Editing a nanobody against the clostridial UPF0102 protein E7335_08260

The target is UPF0102 protein E7335_08260, from Clostridia: MNEHYRILTGENVAEEYLVSRGAKVLERNFRTRVGEIDLIVEMNGCIAFVEVKRRSTPRFGRPADAVTPAKRRKIILCAKQYIAMHHITSTRLRFDVVELTPGSINHIPGAFDATGMA

The starting nanobody, numbered sequentially along its chain, is: QVQLVESGGGLVQAEGSLRLSCLVSGDISSFLAQGWYRQAPGKQREFVARILIPNIIKYADSVRGRFTISKDNSKKTLYLQMGSLQPEDTAVYYCRLDDDGAYWGQGTQVTVSS

Predicted structure:
Amino acid sequence: MNEHYRILTGENVAEEYLVSRGAKVLERNFRTRVGEIDLIVEMNGCIAFVEVKRRSTPRFGRPADAVTPAKRRKIILCAKQYIAMHHITSTRLRFDVVELTPGSINHIPGAFDATGMA
Amino acid sequence: QVQLVESGGGLVQAEGSLRLSCLVSGDISSFLAQGWYRQAPGKQREFVARILIPNIIKYADSVRGRFTISKDNSKKTLYLQMGSLQPEDTAVYYCRLDDDGAYWGQGTQVTVSS
């Protein structure tokens, strides 16, 4: 990754951050007809489906609220396709947000779940 | 448009030290990463060191333990402290800032004689 890095994006930074904290990358930029997932990692026996968000200024309130219900639905549907494709049946699943602001990164584990979505 | 100006290069004997500076016309802390790359004659530009937000530091294996990257946000300056220099460290050293694209300085020559 480091020696031939052509373009550094928010997703690349989020990936390096999560890896530095023990994550193992399973998939990058996973796309389906219904949506896409920026990053899929394994952390602490859990598979996390990660949405990376960039903001130009720090936010007040909950950073996870930046993922709209419509976007959450797309991520959940896309994650279901990933789970089916890889025959995942017993591993814990989680939906995370990594928020980037100037000079800062905030990882919000379990920012939302499928049970709260209509 | 952000501008990057490197300084501190020069000729040094093997086992010597140099400190490179990169003066940035804007706020360096707002970039996703701040780093140093180098290009030896006849070779491709290669990664040396970088700081990712918030403060994740990475080094190329060839310089780990000998080089130290740092920054001073108030002086808008990125630094590379180079120690235990060897002839194979001879290169043009480039400062780079990353923010969904790359901004490069013009480089500063470092020459290490045996």

All structures and binding outcomes here are predictions from modeled interfaces, and none has been measured.

The first candidate carries Leu32Tyr + Ile53Trp. It is predicted to bind worse than the starting design, which remains the reference. In that design, Leu32 of the binder's CDR1 rests against target Thr9, Val13 and Arg54, and Ile53 of CDR2 meets target Val13 and Gly103. The variant cannot be placed reliably, perhaps because the rings need more room than these sites offer.

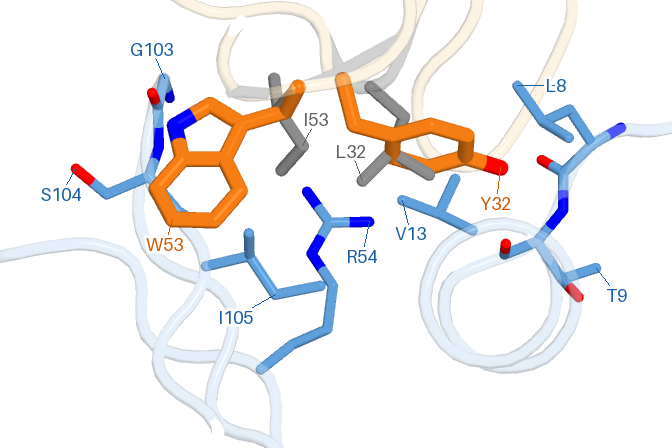
Leu32Tyr + Ile53Trp, laid onto the reference pose near target Thr9, Val13, Arg54 and Gly103, with old side chains gray, new ones orange and target residues blue. Throughout, dashed lines are the polar contacts of just the one model drawn; the description keeps to bonds found in a majority of the models.

With Ser29Asp + Ile53Phe, predicted binding weakens sharply. Ser29, in CDR1, forms a hydrogen bond with target Gly103 through both residues' backbones. Such a bond needs no particular side chain, but an added charge, or a rigid ring at position 53, could disturb the fit around it. No dependable pose emerges to tell these possibilities apart.

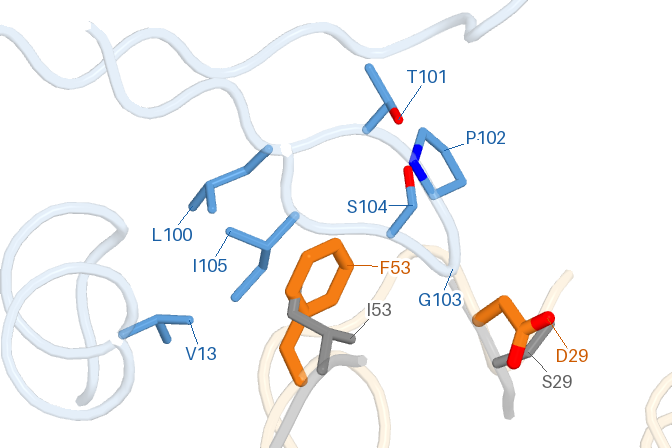
Ser29Asp + Ile53Phe near target Val13, Pro102, Gly103 and Ile105.

Computationally, the binder carrying Ile53Leu + Pro54Gly binds more favorably than the reference, and it takes over that role. Leu53 leaves target Val13 and lies along Leu100, Gly103, Ser104 and Ile105, where two target strands and their connecting loop meet. Pro54 lay against target Tyr17 and Ile105, whereas Gly54 only grazes Ile105. Elsewhere, framework Tyr37 reaches target His4, and binder Arg50 loses its salt bridge to target Glu16. Glycine's flexibility may let leucine settle into its new site, though the edits are not tested separately.

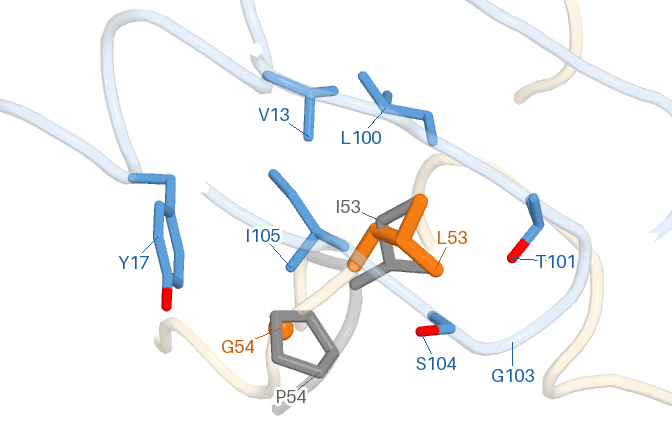
Ile53Leu + Pro54Gly near target Val13, Tyr17, Leu100 and Ile105.

Ala33Gly + Leu53Gly makes the binder much worse in the prediction. Ala33, in CDR1, only brushes target Leu8, but Leu53 supplies nonpolar contact with target Leu100 and Ile105. Glycine removes both side chains and loosens both loops, and the model finds no settled arrangement. Losing the leucine seems the likelier cause.

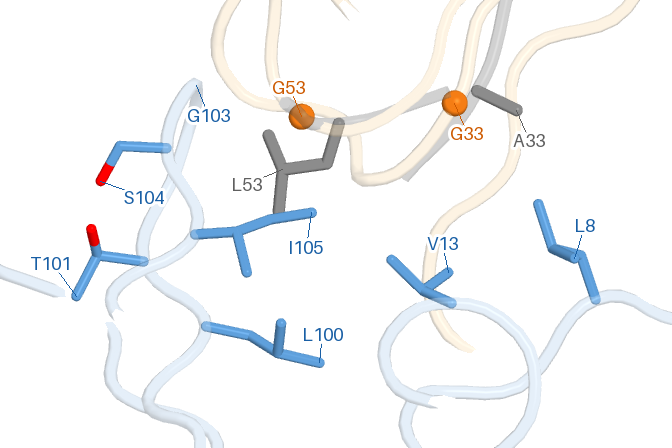
Ala33Gly + Leu53Gly near target Leu8, Leu100 and Ile105.

The predicted outcome of Arg50Ile + Asp99Gln is a gain in binding, so this candidate becomes the reference. Arg50, in CDR2, sat close to the similarly charged target Arg6, while Ile50 has no lasting target contact. In CDR3, the salt bridge from Asp99 to target Arg54 gives way to a hydrogen bond from the backbone of Gln99. The backbone of binder Ser30 now bonds to Arg54 too, although Ser30 leaves target Pro102 and binder Ile56 leaves target Tyr17. Relief of charge repulsion and the new bonding around Arg54 may both contribute.

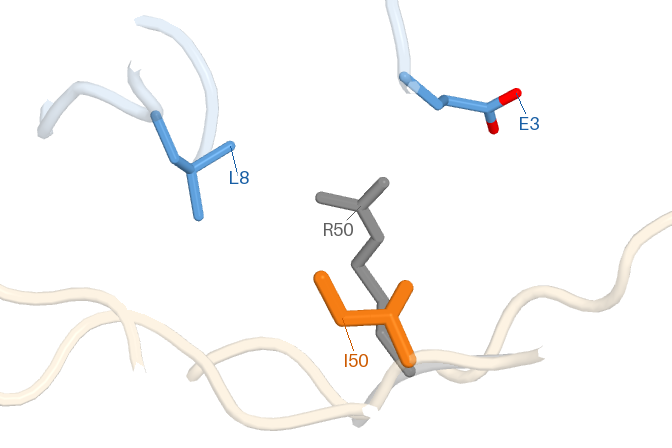
Arg50Ile near target Glu3 and Leu8.

Regarding the target, the Leu32Phe + Asp98Asn variant is predicted to be a far worse binder than the reference. Leu32 now nestles among target Leu8, Thr9, Gly10, Val13 and Arg54, and Asp98 of CDR3 leans on Leu8. Phenylalanine stays hydrophobic but may be too broad for that niche, while asparagine keeps aspartate's shape without its charge. The variant's position is too uncertain to assign new contacts.

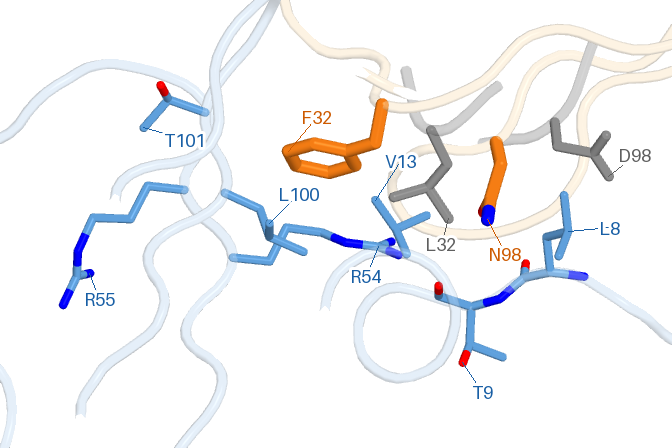
Leu32Phe + Asp98Asn near target Leu8, Thr9, Val13 and Arg54.

With Leu32Trp + Leu53Trp, modeled binding falls steeply. One leucine fits beside target Val13 and the other beside target Leu100, and both are replaced by the largest side chain available. No convincing complex forms, which suggests that extra hydrophobic surface is of little use when its shape does not match.

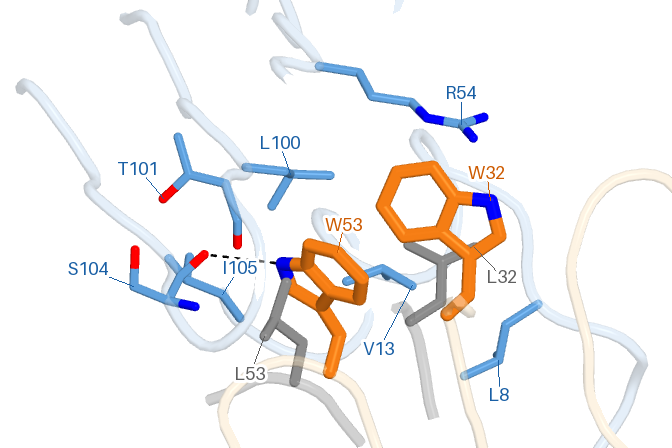
Leu32Trp + Leu53Trp near target Leu8, Val13, Leu100 and Ile105.

Computationally, Ser29Met + Leu52His compares very unfavorably with the reference. Ser29 makes only glancing contact with target Pro102, and Leu52 of CDR2 rests on Glu16 in the target's helix. Histidine could in principle hydrogen bond to glutamate, but no trustworthy pose shows it doing so. The old contacts do not explain the size of the loss.

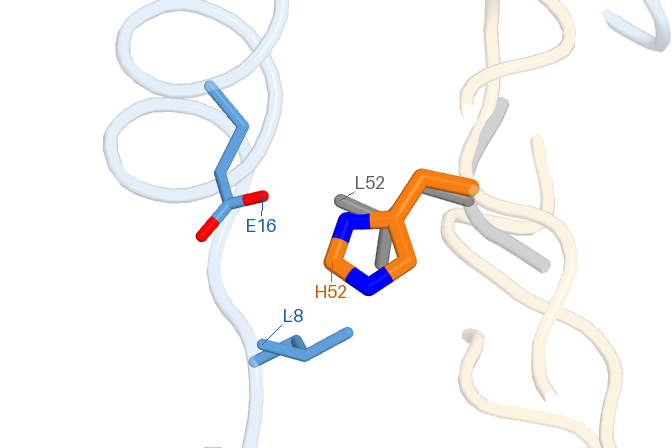
Leu52His near target Leu8 and Glu16.

Leu52Met + Gly54Leu is expected to make the binder bind far worse. Methionine is a fairly mild replacement for the leucine against target Glu16. The edit beside target Ile105 is more drastic, adding bulk and restricting the backbone where glycine left it free. That may distort CDR2, but the model offers no firm placement to check.

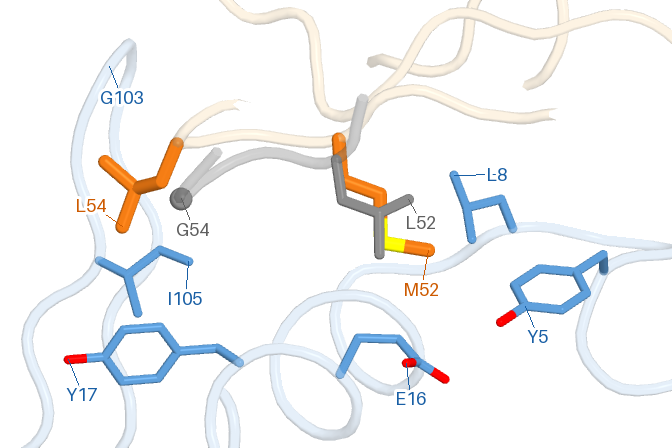
Leu52Met + Gly54Leu near target Glu16, Tyr17 and Ile105.

The computed outcome of Ser30Arg + Leu32Ile is a large loss of binding. Arg30 lacks the backbone bond that Ser30 made to target Arg54, and only skims target Pro102 and Gly103. Ile32 keeps target Thr9, Val13 and Arg54 but lets go of Leu8 and Gly10. The binder shifts, restoring the bond from its Ser29 to target Gly103 and bringing its Tyr37 and Phe47 to target Tyr5. These gains apparently cannot offset a poorer CDR1 fit, which could stem from isoleucine's different branching or from placing one arginine near another.

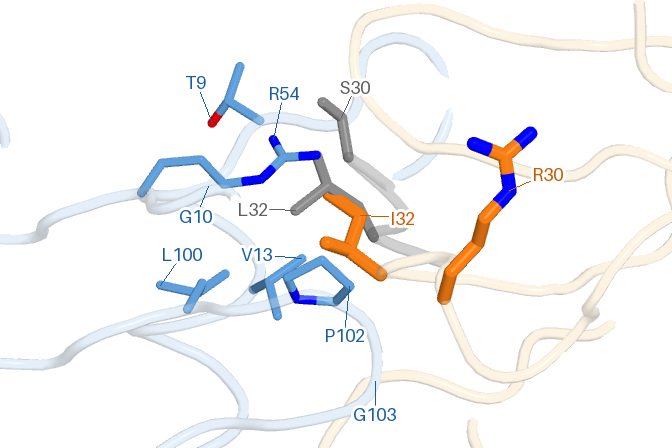
Ser30Arg + Leu32Ile near target Thr9, Val13, Arg54 and Pro102.

Regarding the target, Leu52Phe + Leu53Gly gives a much weaker predicted binder than the reference. A ring replaces the leucine on target Glu16, and the side chain lying along target Leu100, Gly103 and Ser104 disappears. The binding geometry is left unresolved. As in the earlier Gly53 candidate, emptying that site is a plausible cause.

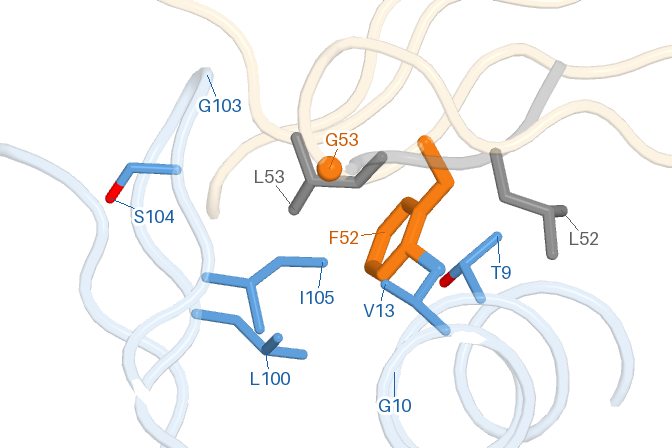
Leu52Phe + Leu53Gly near target Val13, Leu100, Gly103 and Ile105.

With Ser30Trp + Leu53Phe, binding is predicted to drop substantially. Small Ser30 offers its backbone to target Arg54, and tryptophan may crowd that approach. Phenylalanine again puts a flat ring at position 53, where leucine fits against target Leu100. Both explanations are tentative because no reliable pose results.

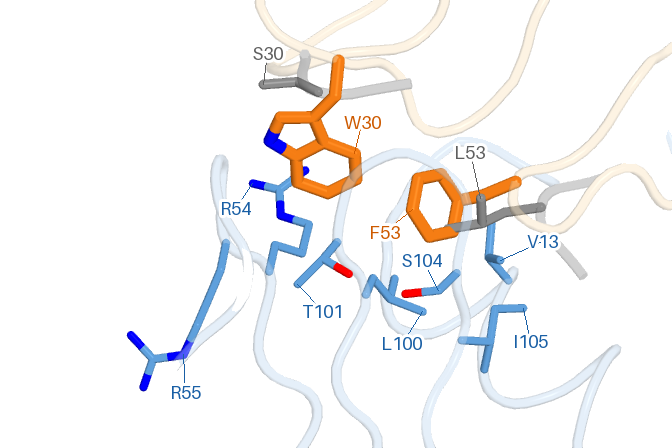
Ser30Trp + Leu53Phe near target Arg54, Leu100 and Ile105.

Computationally, the binder carrying Leu32His + Gly54Tyr binds far less favorably than the reference. Histidine brings a polar ring to leucine's niche beside target Leu8 and Val13, and tyrosine adds a large side chain where glycine just reaches target Ile105. The model cannot seat this variant with confidence, and either edit could be responsible.

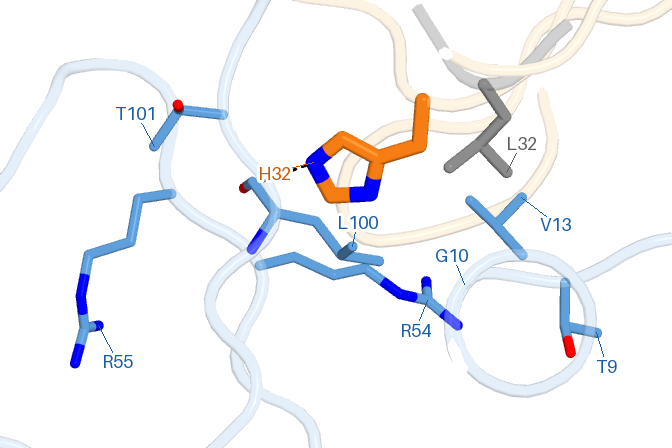
Leu32His near target Thr9, Gly10, Val13 and Arg54.

Leu53Tyr + Gln99Asp makes predicted binding much worse. Tyr53 keeps target Leu100 and Gly103, gives up Ser104, and spreads onto Thr101, Pro102 and Ile105. Asp99 trades the backbone hydrogen bond to target Arg54 for a salt bridge. Binder Ser29 bonds to target Gly103 again, Leu32 loses target Leu8, and Ile56 moves from target Ser20 to Tyr17. A ring can therefore be accommodated at position 53, but seemingly at some cost to the fit elsewhere, and the aspartate may share the blame.

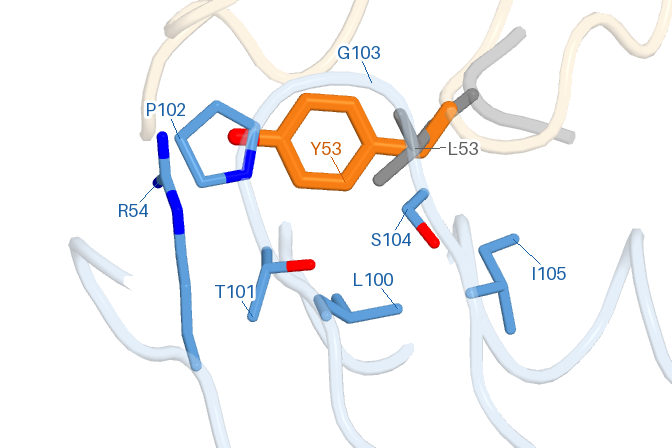
Leu53Tyr near target Leu100, Thr101, Pro102 and Ile105.

The modeled outcome of Leu53Tyr + Gly54Glu is a severe loss of binding. Tyrosine again replaces the leucine beside target Leu100, while glutamate puts a charge near the nonpolar target Ile105 and removes glycine's flexibility. This time no stable placement is found, hinting that glutamate adds a problem of its own.

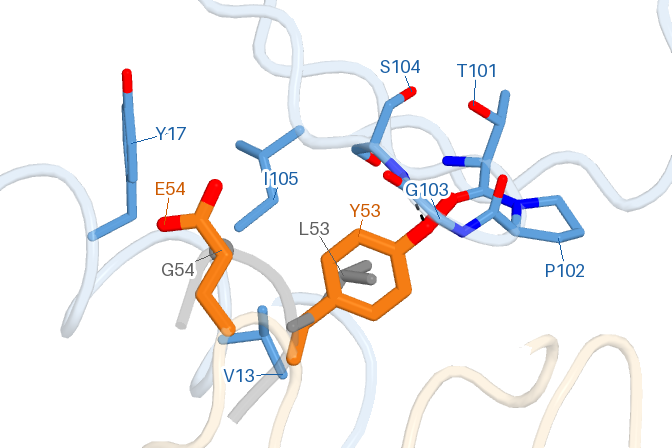
Leu53Tyr + Gly54Glu near target Val13, Tyr17, Gly103 and Ile105.

Regarding the target, the Leu32Tyr + Asp98Leu variant is predicted to bind far worse than the reference. Leucine looks like a natural partner for target Leu8, which Asp98 touches, but tyrosine brings a ring back to the close-fitting site around target Thr9 and Val13. As with every ring tried at position 32, the complex is poorly defined.

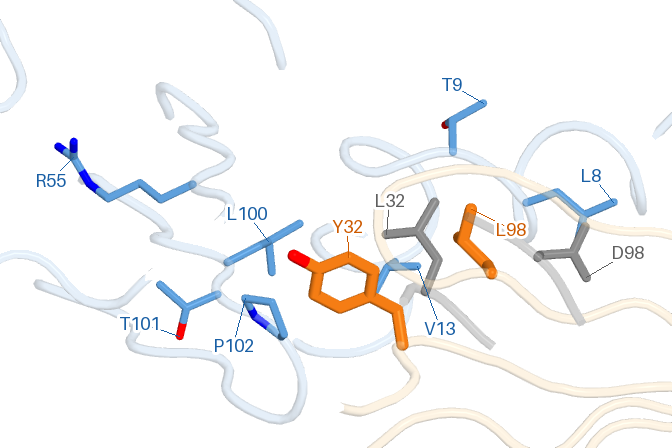
Leu32Tyr + Asp98Leu near target Leu8, Thr9 and Val13.

With Asp98Leu + Gln99Asp, computed binding weakens greatly. Leu98 contacts target Leu8 just as aspartate did, and Asp99 again forms a salt bridge with target Arg54. The backbone bonds from binder positions 30 and 99 to Arg54 are lost, while the bond from Ser29 to target Gly103 returns. Both candidates that restore Asp99 fare badly, which suggests that its salt bridge is worth less than the arrangement seen with Gln99, although neither tests it alone.

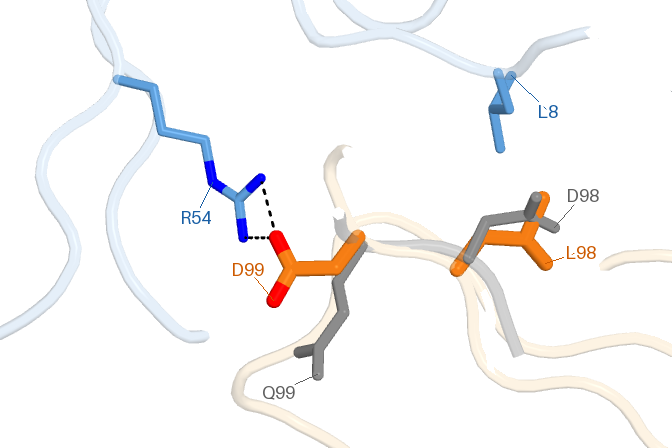
Asp98Leu + Gln99Asp near target Leu8 and Arg54.

Computationally, Ser30Asn + Ile56Val binds more favorably than the reference and replaces it. Asn30 is compact and polar, and preserves the backbone hydrogen bond to target Arg54. In CDR2, Ile56 pressed on target Ser20, whereas the shorter Val56 sits lightly by Glu16, Tyr17 and Ser20. The contacts do not clearly account for the gain, though a smaller side chain may ease the fit along the helix.

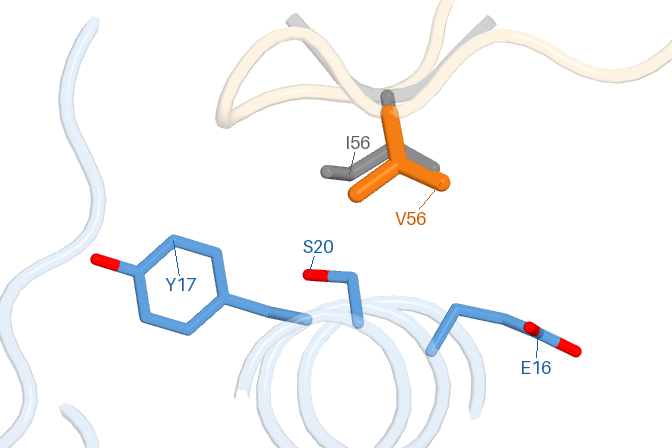
Ile56Val near target Glu16, Tyr17 and Ser20.

Phe31Tyr + Leu53Glu is predicted to make the binder much worse. Phe31, in CDR1, hardly contacts target Gly103, and tyrosine adds only a hydroxyl. Glutamate, however, brings a charge to leucine's place against target Leu100 and Ile105, where shedding its water would be costly. That is the likelier cause, though no credible pose confirms it.

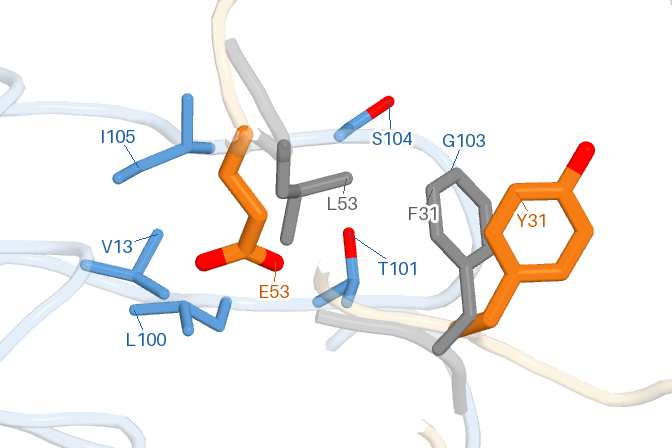
Phe31Tyr + Leu53Glu, laid onto the reference pose near target Leu100, Gly103, Ser104 and Ile105.

The best design carries Ser30Asn + Arg50Ile + Ile53Leu + Pro54Gly + Ile56Val + Asp99Gln. It has a confidently modeled interface and is predicted to bind far better than the starting nanobody.

Its sequence is: QVQLVESGGGLVQAEGSLRLSCLVSGDISNFLAQGWYRQAPGKQREFVAIILLGNVIKYADSVRGRFTISKDNSKKTLYLQMGSLQPEDTAVYYCRLDQDGAYWGQGTQVTVSS

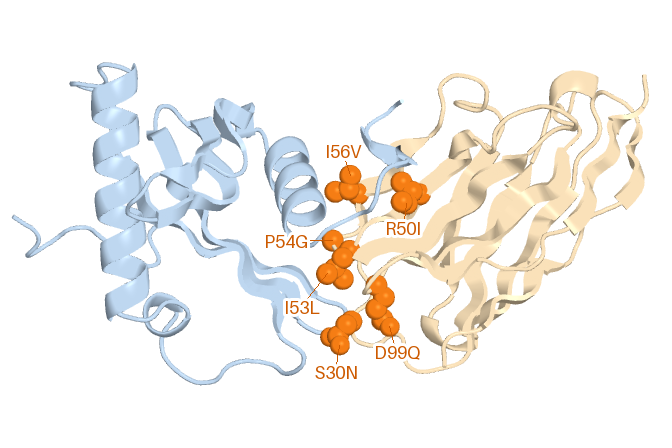
The whole final complex, with the target pale blue, the binder pale orange and side chains that differ from the start shown as orange spheres.

For this target, the predictions favor leucine at two binder positions: 32, among target Leu8, Thr9, Gly10, Val13 and Arg54, and 53, along target Leu100, Gly103, Ser104 and Ile105. They also favor surrounding target Arg54 with backbone hydrogen bonds from a small polar residue at binder position 30 and glutamine at 99, together with a salt bridge from Asp100. Around this core, binder Leu52 rests on target Glu16 and Lys58 forms a salt bridge with it. Binder Asp98 lies against target Leu8, Ser29 against Pro102, and Tyr37 bonds to the backbone of His4 while touching Tyr5. The preferred design also has glycine at 54, valine at 56 and an uncharged residue at 50.

The predictions disfavor rings at binder positions 32, 52 and 53, isoleucine at 32, glycine or glutamate at 53, bulky side chains at 30 and 54, replacing Asp98, and returning to aspartate at 99. Because all edits come in pairs, these preferences are inferences, firmest at positions 32 and 53, where many different combinations point the same way.